# Mutations in a minibinder against a cupin domain protein

The target is a cupin type-2 domain-containing protein from Alphaproteobacteria.

Target sequence: MLACQPGAAASYWQPMPANGHVEVIFAPDLVAMPQPLGFGTQTLPPGGHVREQAHAHGETVIYVLRGRGRAVIEGVEHPMRPGTAFYLGHHRRHIFVNEGDENLVFTWLTVPNGLDASFRDVGRRRQPGERAPGPFARPADLSAGERETTFSLPEATQPQR

Starting binder sequence: SLREIYEYFRDVMDSIEDALDEKNAKEMEKNGSPKENIKLRRKQRKTIDELQKDRNEFYKLLERLQESDDDDDDDDEDIEEMLEIIRRLRR

The predicted pose of the binder on its target:
Amino acid sequence: MLACQPGAAASYWQPMPANGHVEVIFAPDLVAMPQPLGFGTQTLPPGGHVREQAHAHGETVIYVLRGRGRAVIEGVEHPMRPGTAFYLGHHRRHIFVNEGDENLVFTWLTVPNGLDASFRDVGRRRQPGERAPGPFARPADLSAGERETTFSLPEATQPQR
Amino acid sequence: SLREIYEYFRDVMDSIEDALDEKNAKEMEKNGSPKENIKLRRKQRKTIDELQKDRNEFYKLLERLQESDDDDDDDDEDIEEMLEIIRRLRR
Repeated sequence: MLACQPGAAASYWQPMPANGHVEVIFAPDLVAMPQPLGFGTQTLPPGGHVREQAHAHGETVIYVLRGRGRAVIEGVEHPMRPGTAFYLGHHRRHIFVNEGDENLVFTWLTVPNGLDASFRDVGRRRQPGERAPGPFARPADLSAGERETTFSLPEATQPQR
Repeated sequence: SLREIYEYFRDVMDSIEDALDEKNAKEMEKNGSPKENIKLRRKQRKTIDELQKDRNEFYKLLERLQESDDDDDDDDEDIEEMLEIIRRLRR
């Protein structure tokens, strides 16, 4: 699928503390790609936040579509508002917090893909028109996938200058 | 080992956040008015900020130790500070 209209993407409810849902728009299992990437959106409702994450094996671009929030990237605070963009290289710790009374909506693009699988693994398939579930916890048995996408440790090899 | 200390810190932080998420979910499922939800969101933000302060302190010590390649007394003090942060969090 080379084009995706609003509402056509596969969607997944997300566990606490993010809540809300994601849409997985492009991923290698959905469209043939020379370089594997993952692209989609995340909707954080009021009170939702993304726990501190870092991606050991991928680069991530975030682009805010709607709402207001705050990012903490490597301990530094940045506002999130429509048009805000972040580039997150390997191991960059980040937290996103919805600080508003409306949904905070942003895109995520990862190269290579990875978040698409993580969102599916911890999430619950969302159908059009479906009412949001009550809050639910992350599956304990999926920590291995979460560790691959959230593990962050500064380089452990001997320093070279 | 420094990796073991980092993994212990991560596990402690994850445990704290799991407990807070469960508590907040129960509070949000109660008869939440718009005013009660605003109050809960402010409390959540304050808690997130407090945990981030401890993370920043821990990560600064970790980065300092990873850049050091000698075995001096300053490294032992940094390791003890990291352990004290973890002890404080467990309380």

All structures here are generated by models, and their effects on binding are predicted, not measured.

1. The first candidate carries E17Q and E29K, both in binder helix 1. E17 forms a salt bridge and a backbone hydrogen bond with target R51, while E29 grazes target P135. Predicted affinity is lower than for the starting design, which remains the current lead. No reliable pose emerges. Neutral glutamine cannot keep the salt bridge, a plausible cost, though E29K may contribute.

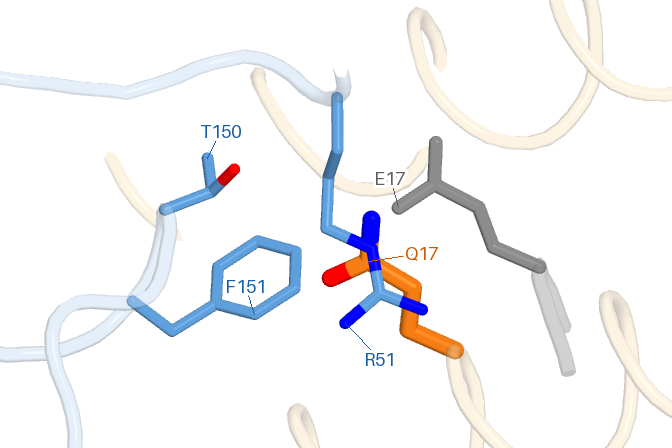
E17Q near target R51, T150 and F151, with the old side chain gray, the new one orange and target residues blue. These views use one predicted model apiece and draw its polar contacts as dashes; only those that persist from model to model count as bonds in the text.

2. A25V enlarges a helix 1 alanine that rests against target M16 and P135. The mutation is computed to be strongly unfavorable, and the binder cannot be placed with confidence. These loop residues may leave little room for more than a methyl group.

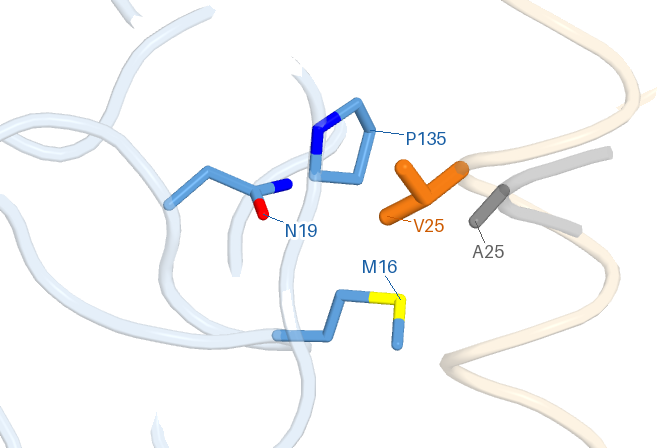
A25V, laid onto the earlier pose, with target M16, N19 and P135.

3. E67N removes a helix 2 charge that has no steady partner on the target. Predicted affinity is essentially unchanged, and the current lead stays. N67 only brushes target T157, suggesting a peripheral position.

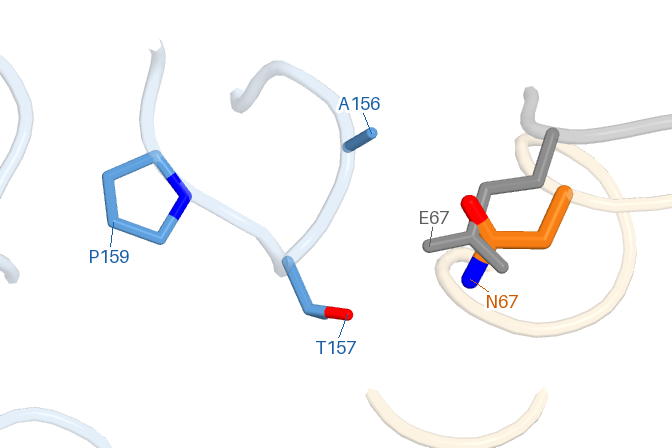
E67N beside target A156, T157 and P159.

4. Y59K replaces a helix 2 tyrosine that hydrogen-bonds to target E52 and lies against E52 and R93. The candidate comes out far behind in the prediction, without a dependable pose. Lysine could in principle pair with E52, but it probably loses the ring's packing and brings positive charge near R93.

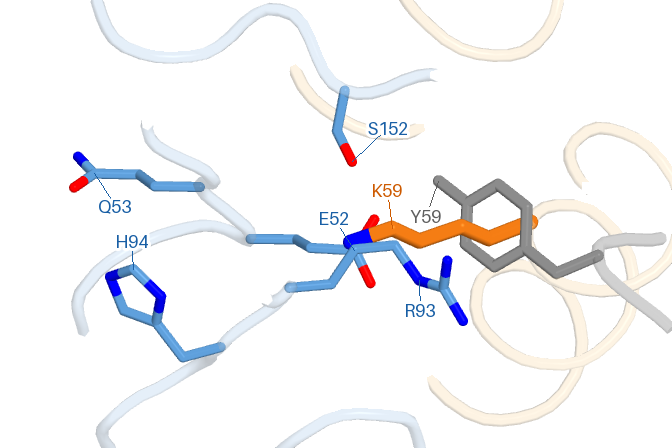
Y59K, overlaid on the earlier pose, with target E52, R93 and their neighbors.

5. Y6F is paired with E17Q in helix 1. Y6 rests on target F151 and L153, and E17 pairs with target R51. Predicted affinity is much lower, and again no pose can be trusted. The drop exceeds that of the first candidate, which also carries E17Q. This hints that the Y6 hydroxyl matters, although Y6F is not tested alone.

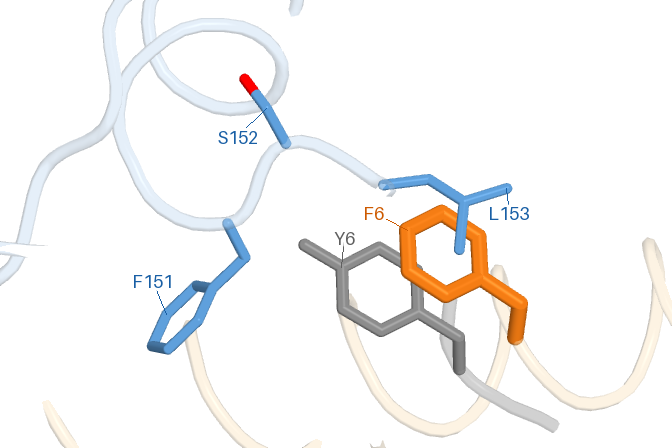
Y6F beside target F151, S152 and L153.

6. D14L in helix 1 accompanies R55K in helix 2. D14 hardly reaches target R51, whereas R55 packs and forms a salt bridge with target E52. The pair is computed to be favorable and becomes the current lead. L14 lies against target R147 and F151, and K55 keeps the salt bridge. The pose shifts, bringing binder M28 onto target M16 and P135. Leucine plausibly suits the aromatic ring and the arginine's hydrocarbon stem better than aspartate, but the two effects cannot be separated.

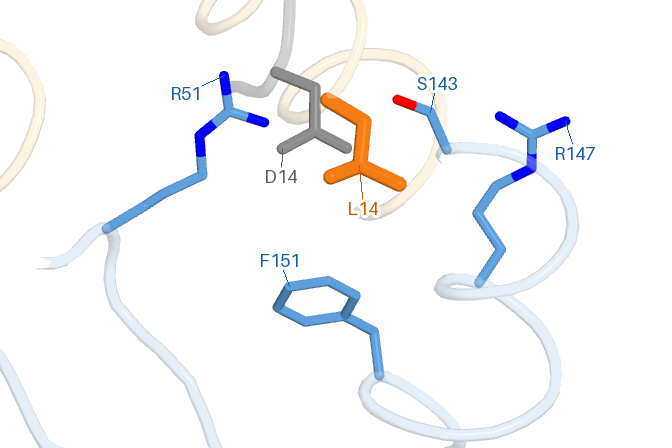
D14L among target R51, S143, R147 and F151.

7. This candidate combines R10Y in helix 1 with Y59F in helix 2. R10 sits near the like charge of target R147, and Y59 contacts target E52 and R93. The combination falls far behind the current lead in the prediction. Y10 spreads over target E146, R147, T150 and F151, while F59 touches R93 and F151 but cannot hydrogen-bond to E52. In the shifted pose, binder L14 loses its packing and E17 its salt bridge. The new contacts seem to displace more useful ones.

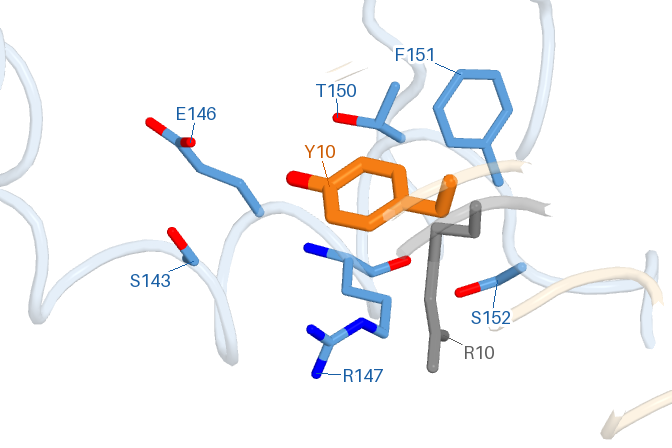
R10Y with target E146, R147, T150, F151 and their neighbors.

8. R45V and Q52R both lie in helix 2. R45 hydrogen-bonds to target H49 and touches V97, but sits near positive R70; Q52 hydrogen-bonds to target E52. Predicted affinity is much higher, and both mutations enter the current lead. V45 packs against target H49 and V97, and R52 forms a salt bridge with target E77, although it too is near R70. As the pose shifts, binder Y6 gains a hydrogen bond to the target S152 backbone. The likely benefit is shared: a compact nonpolar group covers the strands, and the positive charge moves to an acidic partner.

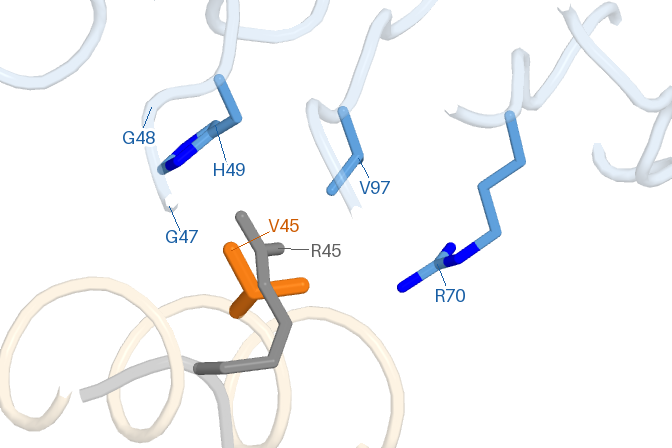
R45V beside target H49, R70, V97 and nearby glycines.

9. Y6H in helix 1 is joined by I38V in helix 2. Besides its backbone hydrogen bond, Y6 lies along target S152, L153 and P154; I38 touches target P46. Together the mutations are computed to be highly unfavorable. H6 retains only L153, V38 meets target D101 instead, and the altered pose breaks the salt bridge of binder E17. Both shorter side chains may fail to reach their former partners.

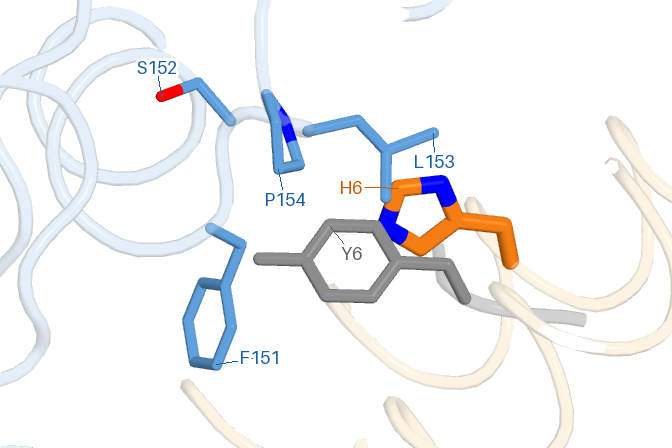
Y6H beside target F151, S152, L153 and P154.

10. The candidate carries A25Y in helix 1 and N56T in helix 2. A25 contacts target M16, and N56 hydrogen-bonds to the backbone of target G75. Predicted affinity drops sharply. Y25 reaches target M16, P135 and F136, but T56 has no steady contact, and binder R41 loses its hydrogen bond to the target P46 backbone. The lost bonds may outweigh the added packing, or bulk at position 25 may be costly, as A25V suggests.

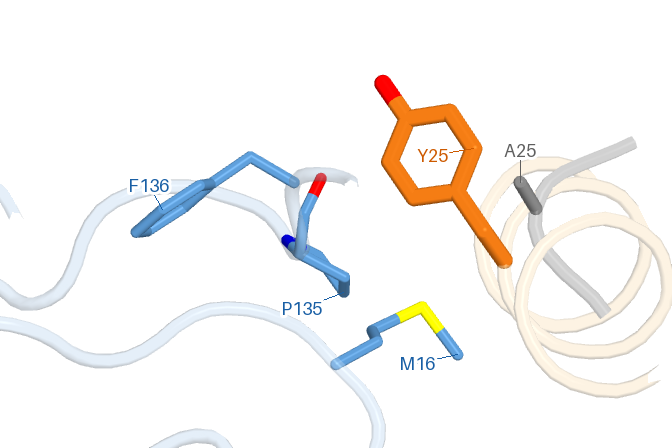
A25Y with target M16, P135 and F136.

11. M13V changes a helix 1 residue with no consistent target contact. The candidate comes out behind in the prediction. V13 does not engage the target either, yet binder N56 loses its hold on target G75. Direct contacts do not explain this; valine's poorer helix-forming tendency might disturb the binder itself.

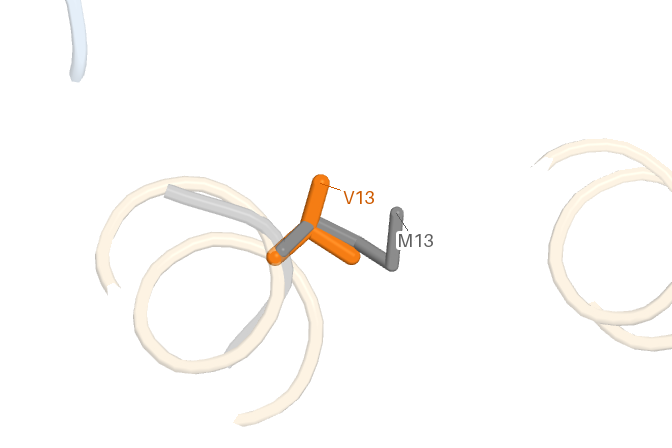
M13V, with no target residue close enough to be drawn.

12. E17V removes the helix 1 carboxylate that pairs with target R51. Predicted affinity is far lower. V17 packs against target R51 and F151, but the salt bridge is gone, as is the bond from binder Y6 to target S152. New contacts at the binder's N-terminus do not compensate. Together with the E17Q candidates, this suggests that position 17 needs its negative charge.

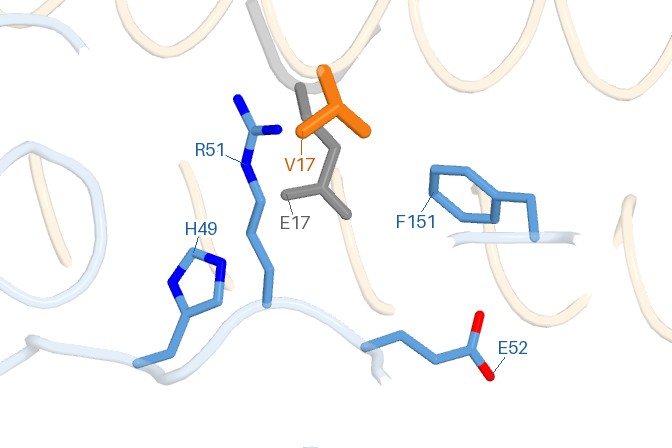
E17V among target H49, R51, E52 and F151.

13. N24T alters a helix 1 asparagine that lacks a stable target partner. The mutation is computed to be favorable and joins the current lead. T24 rests on target M16, while binder A25 and E29 gain contact with target P135. Threonine's methyl group probably offers the methionine a better nonpolar surface than an amide does.

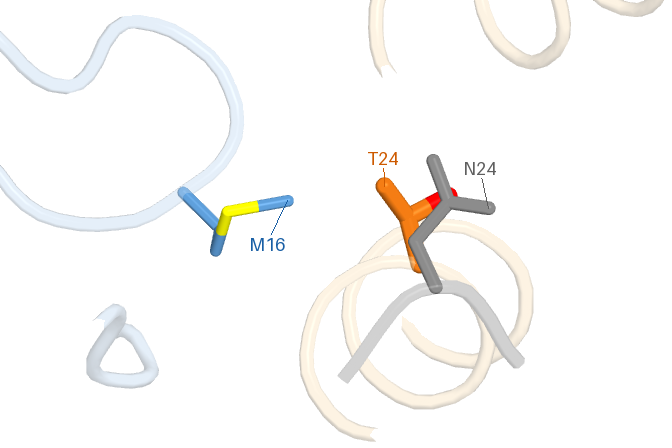
N24T beside target M16.

14. Q44N and Y59A shorten two helix 2 side chains. Q44 leans on target H49, and Y59 on target R93. The prediction puts this candidate far behind. N44 only skims target M16, P17 and H49, and A59 leaves R93, scarcely reaching L153. Lost packing at either site could be responsible, though every tested replacement of Y59 accompanies a large predicted decline.

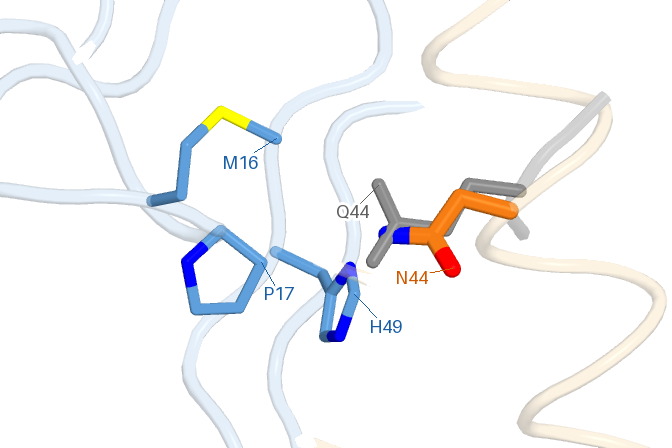
Q44N near target M16, P17 and H49.

15. R3E and R10I both lie in helix 1. R3 touches target L153, and R10 lies against target F151 and the like-charged R147. Predicted affinity is about the same, so neither is kept. E3 barely meets L153, and I10 retains only F151. Relief of charge repulsion may offset the lost packing, or neither position may matter much.

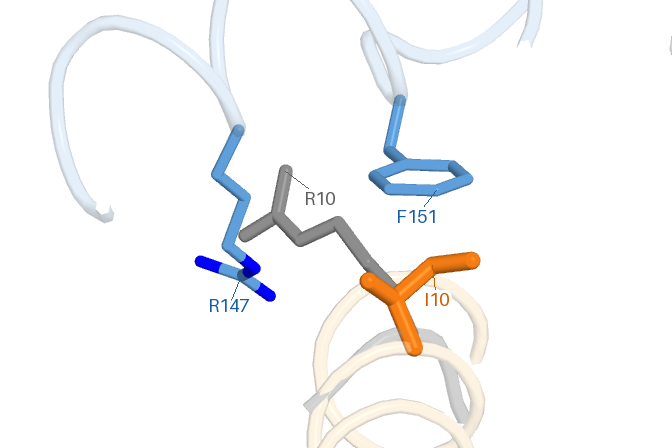
R10I beside target R147 and F151.

The best design carries D14L, N24T, R45V, Q52R and R55K. Its predicted affinity is far higher than that of the starting binder, and its interface is modelled with confidence.

Final binder sequence: SLREIYEYFRDVMLSIEDALDEKTAKEMEKNGSPKENIKLRRKQVKTIDELRKDKNEFYKLLERLQESDDDDDDDDEDIEEMLEIIRRLRR

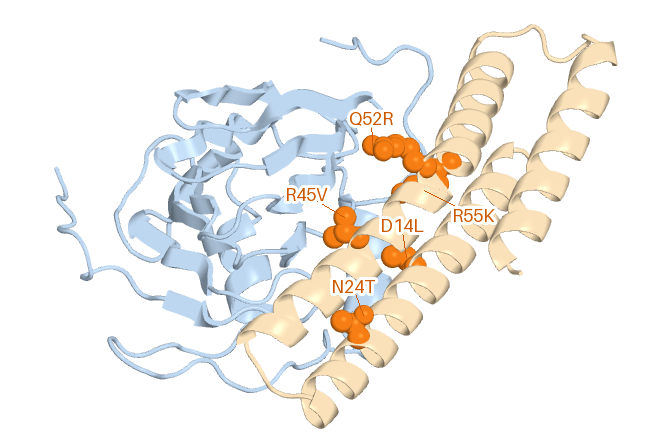
The final complex, with the target pale blue, the binder pale orange and side chains that differ from the start as orange spheres.

Against this target, the predictions favor charges matched to specific partners. Binder E17, flanked by acidic D18 and D21, meets target R51. On helix 2, R52 pairs with target E77, K55 with target E52, and D49 with target R70. The charge at position 17 has the most direct support.

Between these pairs, the predictions favor modest nonpolar surfaces: binder L14 on target R147 and F151, V45 on target H49 and V97, and T24 with a small A25 at target M16. Tyrosine appears best retained at binder position 6, along target F151 to L153, and at position 59, against target R93. Evidence for positions 6, 14, 45, 52 and 55 comes only from paired mutations.

The predictions argue against neutralizing binder E17, enlarging A25, replacing either of those tyrosines, or putting valine at position 13 despite its lack of target contact. Binder position 67 appears tolerant, as do positions 3 and 10 for the R3E and R10I pair. Added contacts bring no predicted gain in the candidates that also lose established salt bridges or backbone hydrogen bonds.